A nanobody against a cold shock domain-containing protein from Actinomycetota

The surface that the binder covered on this Actinomycetota cold shock domain-containing protein consisted mostly of β-strands, with a few loop residues, and mixed charged side chains with hydrophobic ones. The binder was a 123-residue nanobody (VHH). All structures and binding effects here were model predictions, and experiments might show something different.

Target sequence: MAQTDFLTGRVTQFDRRIGLGEITDGEGRVWPFHCAMLTDGSRMIELGTAVQFRPQFHVIRDEAFEISSL

Starting nanobody: QVQLQESGGGLVQPGGSLRLSCAASGDTSSIYSVGWYRQAPGHQRELVAVKYKDGYTSYTESVKGRFTISRDNARKMVYLQMNSLKPEDTAVYYCNAVVFGSGGDRGGGIRYWGQGTQVTVSS

The two are predicted to dock like this:
Amino acid sequence: MAQTDFLTGRVTQFDRRIGLGEITDGEGRVWPFHCAMLTDGSRMIELGTAVQFRPQFHVIRDEAFEISSL
Amino acid sequence: QVQLQESGGGLVQPGGSLRLSCAASGDTSSIYSVGWYRQAPGHQRELVAVKYKDGYTSYTESVKGRFTISRDNARKMVYLQMNSLKPEDTAVYYCNAVVFGSGGDRGGGIRYWGQGTQVTVSS
């Protein structure tokens, strides 16, 4: 996949036990992510946080990478 | 496309139980996850439970140990068993499903919603 521009959205699910979450963008599209993709290294993020992220194909679907709080 | 229809809501006393049902129709073979959200008056819609295609489940903290999400693929049904209900559980409950497209699932997932079913817990 060619390098993709950043998208924006908000964190709409996050399970701290397994480090998995979802970002929902302004069009209602859902982007799964792992907490390791948070650029601040914290591996934690609050629900409702506005973020920017890079969609990137991972295994069988696009997921959110390079996630930064806005 | 996927269509979802909830049922099983109603009025129940504190400590009671309800089982919500969600009938799925349309192209259900590509569902990544199914789940339940709820919305009380004056509040934003919040996650209650989700079940992923691989069987993993996640619950919001306030319902852990009391609610159980399950799925019957043969009948295309999703359930939420709600036990030990509290007044704080009063809300409209929405079934939802996330679907990724065929051909490598590009462009993010699409979330489909039901119309909601009212649950009221009151003495």

Residues were numbered sequentially along each chain, not by an antibody scheme. In the starting model, the binder's CDR3 ran along target R29 and V30 and reached target E22, P32, R61 and D62, while CDR1 also met target P32 and R61. CDR2 and the adjoining framework covered target Q13, D15, R17 and I18. Each mutant was made from the running best, initially the starting nanobody, and compared with it.

Mutant 1. D105E and R111M, both in CDR3, underperformed in silico. Binder D105 had shared a backbone hydrogen bond with target D62, and binder R111 had formed a salt bridge with target E22 while resting against target V30. The mutant could not be placed reliably on the target. Methionine cannot form that salt bridge, a plausible cost, though the two substitutions were not separated.

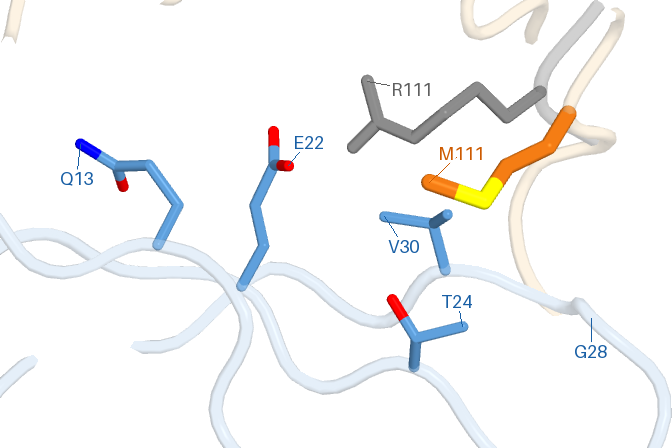
R111M near target E22 and V30, with the old side chain gray, the new one orange and target residues blue. Here and below, any dashes link polar atoms that lie close in one sampled model; the text follows the consensus of the predictions, so the two can differ.

Mutant 2. With G108S in CDR3, the modelled interface deteriorated. The glycine had only grazed target R29, V30, W31 and D62, yet serine left the binding mode uncertain. The loop may have needed glycine's small size or its freedom to adopt unusual backbone angles.

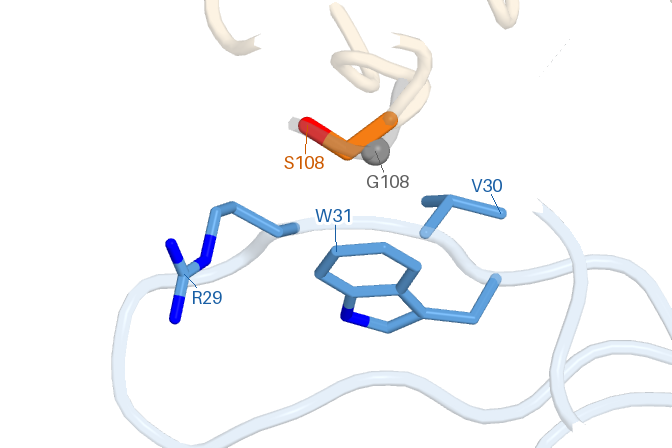
G108S beside target R29, V30 and W31.

Mutant 3. G109R, one position further along CDR3, was predicted to bind more weakly. Binder G109 had been hydrogen bonded to target V30, backbone to backbone, and no dependable complex emerged with arginine. Such a bond holds two chains close together, possibly too close to admit a side chain here.

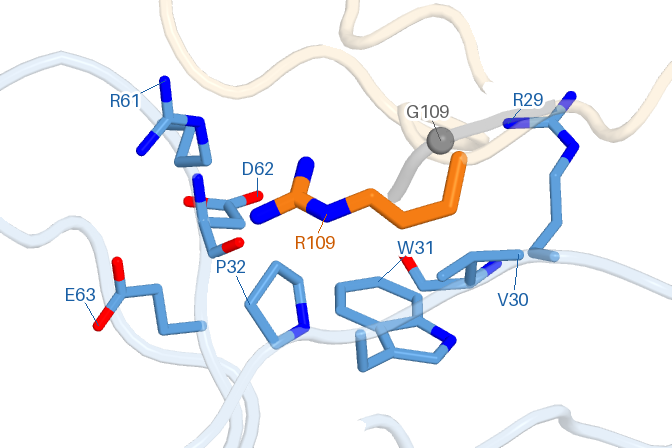
G109R laid onto the earlier design's pose, near target V30, W31 and P32.

Mutant 4. Predicted affinity rose with S33D in CDR1 and G107R in CDR3. Binder residue 33, formerly just brushing target E22, now put a negative charge near it. Binder R107 kept the backbone hydrogen bond to target R29 but lost the one to target D62, and brought like charges together at R29. Nearby, the backbone bond to target D62 passed from binder D105 to R106, which stopped packing against target F57 and D62. These contacts did not explain the gain, and neither substitution could be credited alone. Both were carried forward.

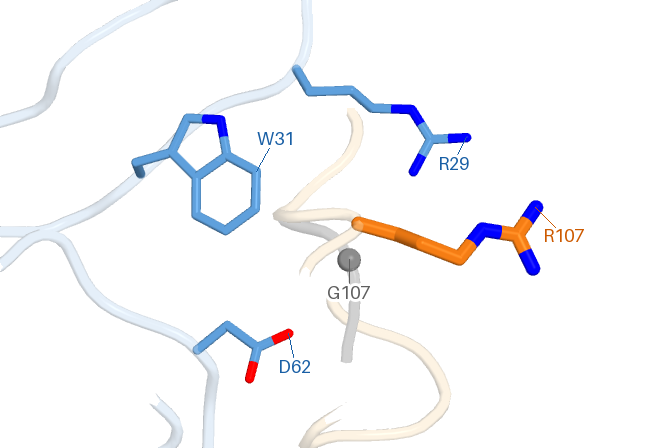
G107R with target R29, W31 and D62.

Mutant 5. Y56L in CDR2 left predicted affinity about the same. The tyrosine had by then lost its starting hydrogen bonds and simply lay against target I18, as did the leucine, so the ring and hydroxyl appeared dispensable. Elsewhere, binder Y32 gained contact with target I60, and binder D33 was no longer close to target E22. The running best was unchanged.

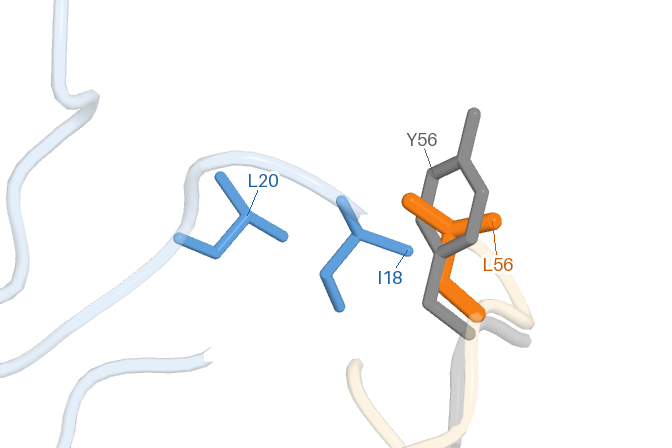
Y56L next to target I18 and L20.

Mutant 6. Y32Q in CDR1 outperformed the running best in silico. The tyrosine had leaned on target P32 and R61. Glutamine gave up P32 but stayed against R61, and hydrogen bonded to both R61 and the backbone of target I60. Binder D33 exchanged its proximity to target E22 for a salt bridge with R61, and binder K53 came against I60, although binder R106 lost its backbone bond to target D62. A slimmer side chain that both donates and accepts hydrogen bonds probably let this polar network form. Y32Q was kept.

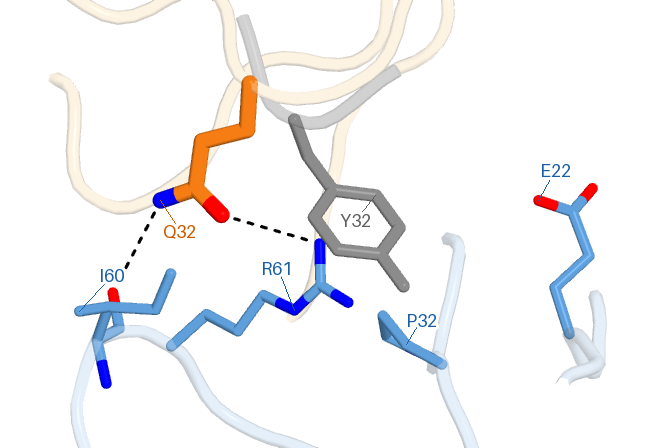
Y32Q among target E22, P32, I60 and R61.

Mutant 7. The modelled interface deteriorated sharply with S58V in CDR2 and G109A in CDR3. Binder S58 had touched and hydrogen bonded to target D15, and binder G109 had paired with the backbone of target V30. No trustworthy arrangement was found for the mutant. Valine removed the hydroxyl, while alanine added a methyl at an apparently tight spot, and either could have been responsible.

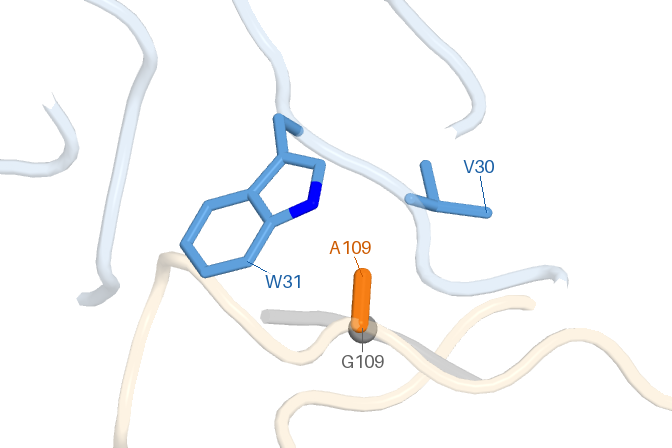
G109A laid onto the earlier design's pose, beside target V30 and W31.

Mutant 8. Y56I was predicted to bind more tightly. Like tyrosine, isoleucine sat against target I18. Binder Q32 gained packing with target I60 and binder R111 with target V30, while binder Y52 lost contact with I18. The β-branched side chain may have seated the binder better, but leucine had been tried before Y32Q, so the two isomers were not compared on equal terms. The running best now included Y56I.

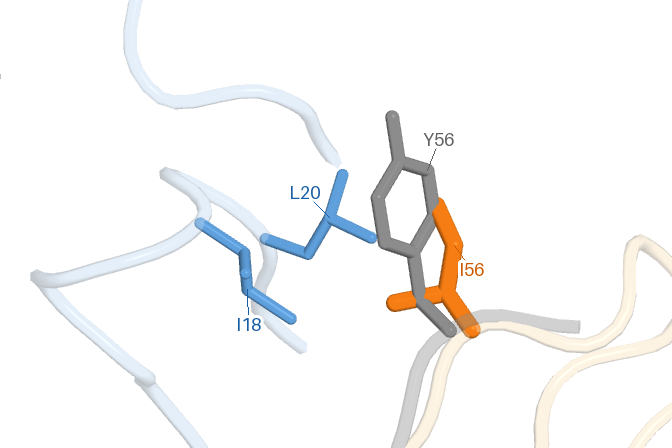
Y56I next to target I18 and L20.

Mutant 9. F100N and R107Y, both in CDR3, underperformed by a wide margin in silico. Binder F100 had covered target P32 and R61, and the backbone of binder R107 had hydrogen bonded to target R29. The mutant's position on the target was unresolved. Losing a broad nonpolar ring may have been costly, but so may placing a rigid one at 107.

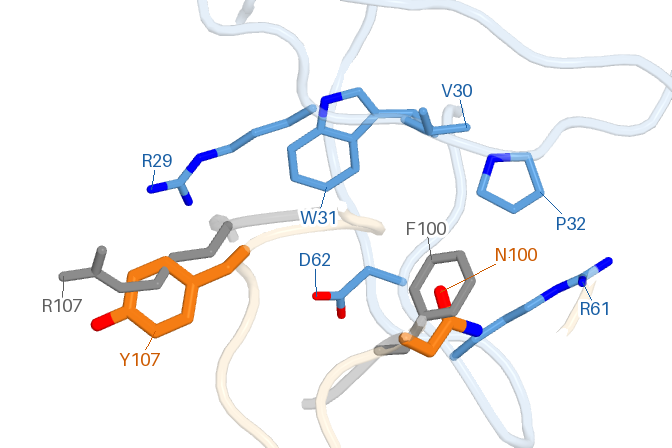
F100N and R107Y around target R29, W31, P32, R61 and D62.

Mutant 10. When G109R was tried on the current running best, predicted affinity fell steeply. Glycine's backbone pairing with target V30 again gave way to an uncertain complex. The substitutions adopted since mutant 3 had evidently not made arginine acceptable here.

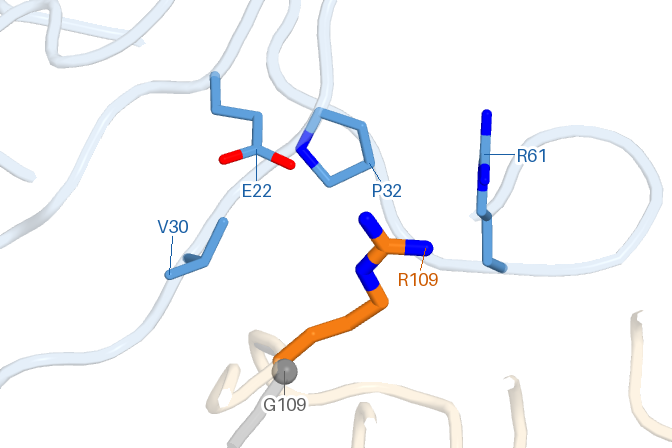
G109R with target E22, V30, P32 and R61.

Mutant 11. S58F together with G109D was predicted to bind far more weakly. The binder's hydrogen bonds from S58 to target D15 and from G109 to target V30 were both at stake, and no reliable binding mode remained. Phenylalanine is bulky and has no hydroxyl to offer an aspartate, but position 58 could not be judged while G109 also changed.

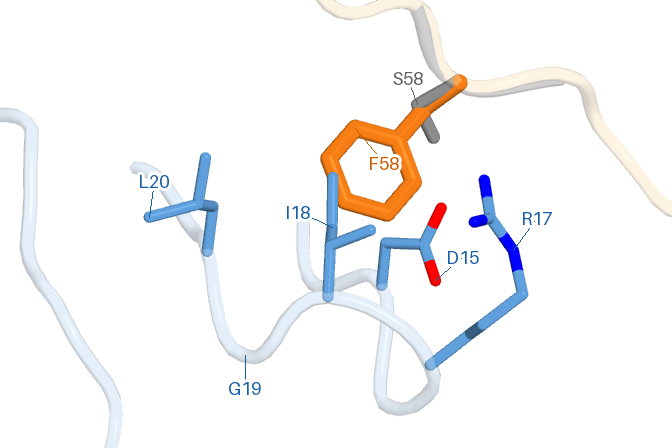
S58F laid onto the earlier design's pose, near target D15, R17, I18 and L20.

Mutant 12. R111W alone made the modelled interface deteriorate greatly. Arginine had paired its charged tip with target E22 and lain against target V30, whereas the tryptophan mutant could not be positioned with confidence. A large neutral ring was apparently no replacement for a flexible, positive side chain, in keeping with mutant 1.

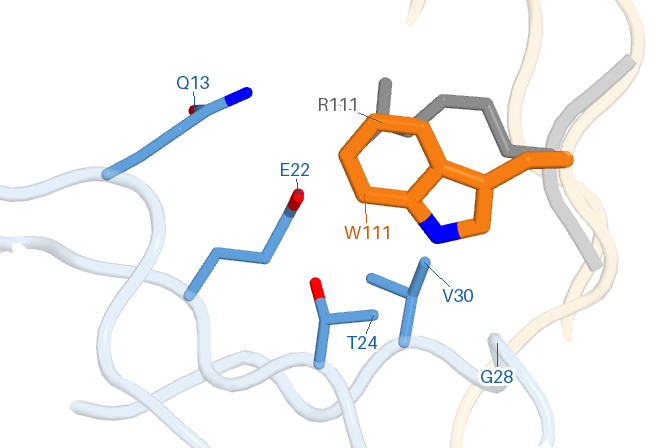
R111W laid onto the earlier design's pose, near target E22 and V30.

Mutant 13. Predicted affinity fell a long way with G103E and R111H in CDR3. Binder G103 had made no lasting target contact, while binder R111 had engaged target E22 and V30. The resulting complex was poorly defined. Histidine, shorter and mostly uncharged, would be unlikely to preserve the salt bridge, though an effect of G103E on the loop could not be excluded.

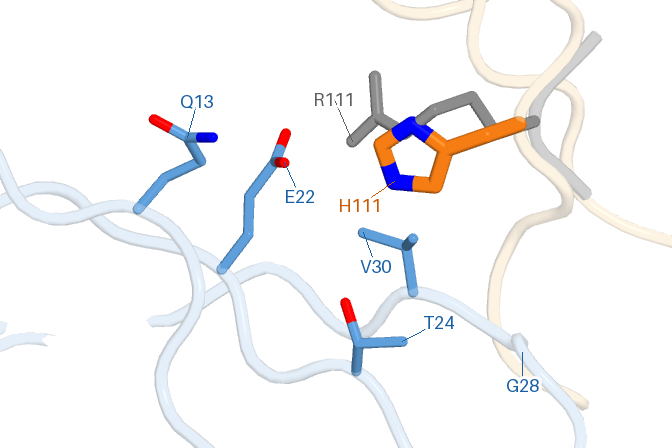
R111H near target Q13, E22 and V30.

Mutant 14. D33S in CDR1 with G103L in CDR3 underperformed heavily in silico. Returning to serine removed the salt bridge to target R61 and left only a faint contact with target E22. Binder Q32 also lost its hydrogen bonds to target I60 and R61 and its packing with I60, although binder I56 gained contact with target L20. Residue 103 had no consistent target contact before or after. This suggested that D33 supported the network around Q32, with the caveat that leucine might have acted indirectly.

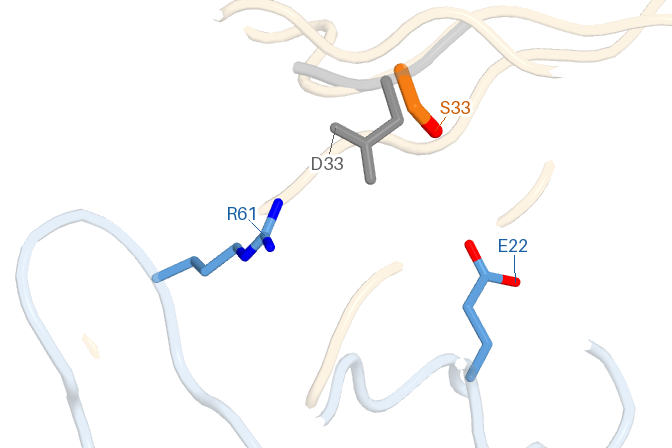
D33S with target E22 and R61.

Mutant 15. The CDR3 pair G104Y and G109F was predicted to bind much more weakly. Binder G104 had made no persistent target contact, whereas G109 had bonded to the backbone of target V30. With two rings added, the model gave no clear placement. Crowding at 109 would fit the earlier mutants, leaving the effect of G104Y unknown.

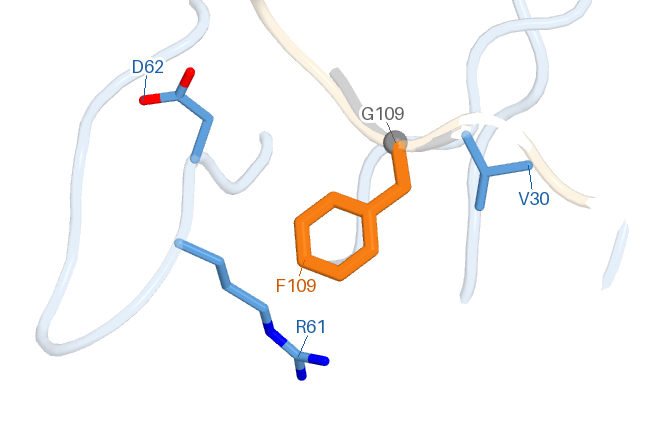
G109F near target V30, R61 and D62.

Mutant 16. With Q32E in CDR1 and K53Q in CDR2, predicted affinity fell. Glutamate formed a salt bridge with target R61 but lost glutamine's hydrogen bond to the target I60 backbone and its packing against both residues. Binder residue 53 touched I60 either way. Glutamate lacks the amide's hydrogen bond donor and put a second negative charge beside binder D33, which may have outweighed the new ion pair. K53Q could also have contributed.

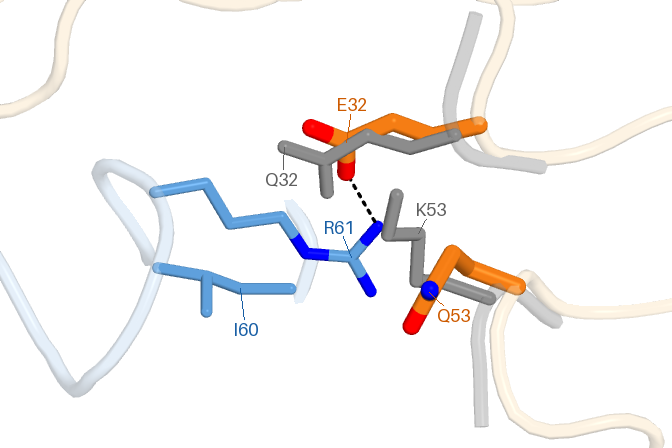
Q32E and K53Q beside target I60 and R61.

Mutant 17. The modelled interface improved with Y52R and D54S in CDR2. Arginine lay against target L20, as tyrosine had, and binder residue 54 had no regular target contact in either form. The contacts therefore offered no explanation. A more positive CDR2 may have suited a surface bearing target D15 and E22, but no new salt bridge appeared. Both substitutions entered the running best.

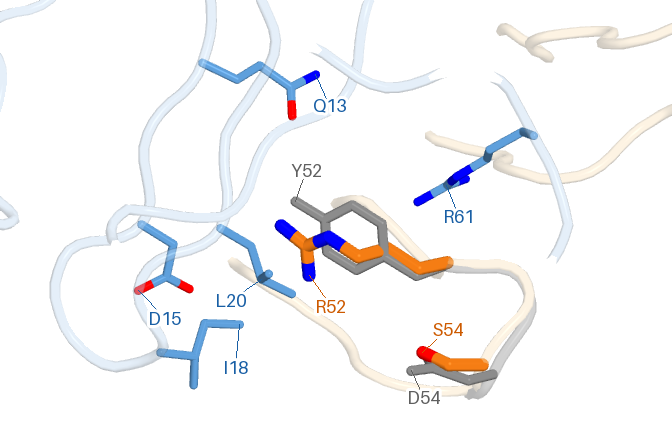
Y52R and D54S near target D15, I18 and L20.

Mutant 18. G109V was predicted to bind far more weakly. Where glycine had paired with the target V30 backbone, valine yielded no credible complex. Since a neutral side chain had the same effect as arginine, size or backbone geometry seemed a likelier cause than charge.

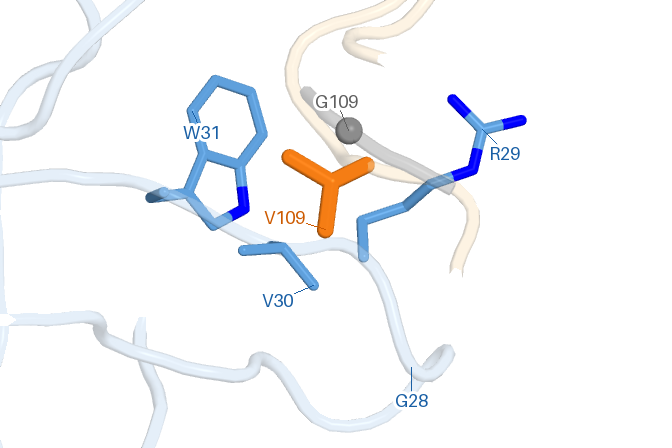
G109V laid onto the earlier design's pose, beside target R29, V30 and W31.

Mutant 19. D33S combined with G108T greatly underperformed in silico. Binder D33, though near the like-charged target E22, had formed a salt bridge with target R61, and binder G108 had lightly touched target R29, V30, W31 and D62. The mutant's binding mode was indeterminate. The result echoed mutants 2 and 14 without revealing which substitution cost more.

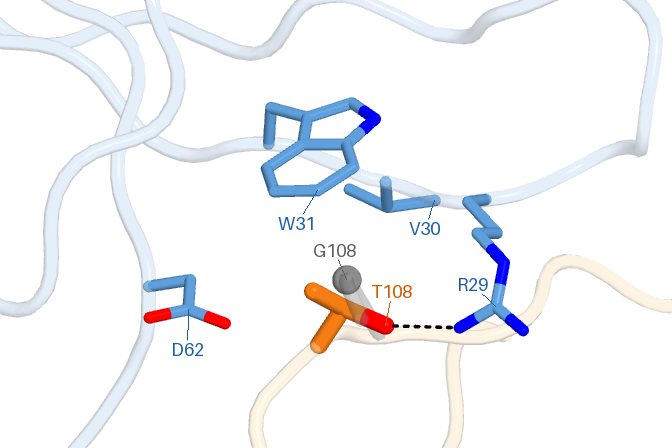
G108T among target R29, V30, W31 and D62.

The overall best was mutant 17, which carried Y32Q, S33D, Y52R, D54S, Y56I and G107R. Its interface was modelled with confidence, and it was predicted to bind far more tightly than the starting nanobody.

Final nanobody: QVQLQESGGGLVQPGGSLRLSCAASGDTSSIQDVGWYRQAPGHQRELVAVKRKSGITSYTESVKGRFTISRDNARKMVYLQMNSLKPEDTAVYYCNAVVFGSGGDRRGGIRYWGQGTQVTVSS

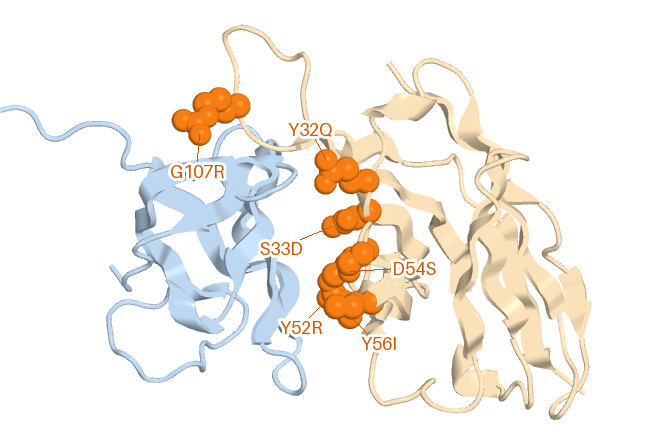
The whole final complex, with the target pale blue, the binder pale orange and side chains that differ from the start as orange spheres.

Against this target, the predictions favored a CDR3 lying close along target R29 and V30, with glycine at binder positions 108 and 109 and a backbone bond from 109 to V30. They also favored arginine at binder 111, to pair with target E22 and lie against V30. At target I60 and R61, the preferred combination was a neutral amide at binder 32 beside a carboxylate at 33. In CDR2, the predictions favored isoleucine at 56 and, as a pair, arginine at 52 with serine at 54; both I56 and R52 ended up against target L20.

Other final contacts were less directly tested. Binder R107 bonded to target R29 through its backbone, lay against W31 and formed a salt bridge with D62. Binder F100 offered a ring to target P32 and R61, and binder S58 a small hydroxyl-bearing side chain to target D15. These three positions changed only alongside others, while binder Y37 and L47 at target Q13, V98 at target V30, and R106 and I110 at target R29 were never varied. The changes to avoid, according to the predictions, were adding a side chain at binder 108 or 109, replacing R111, and probably removing the charge at 33 or adding one at 32.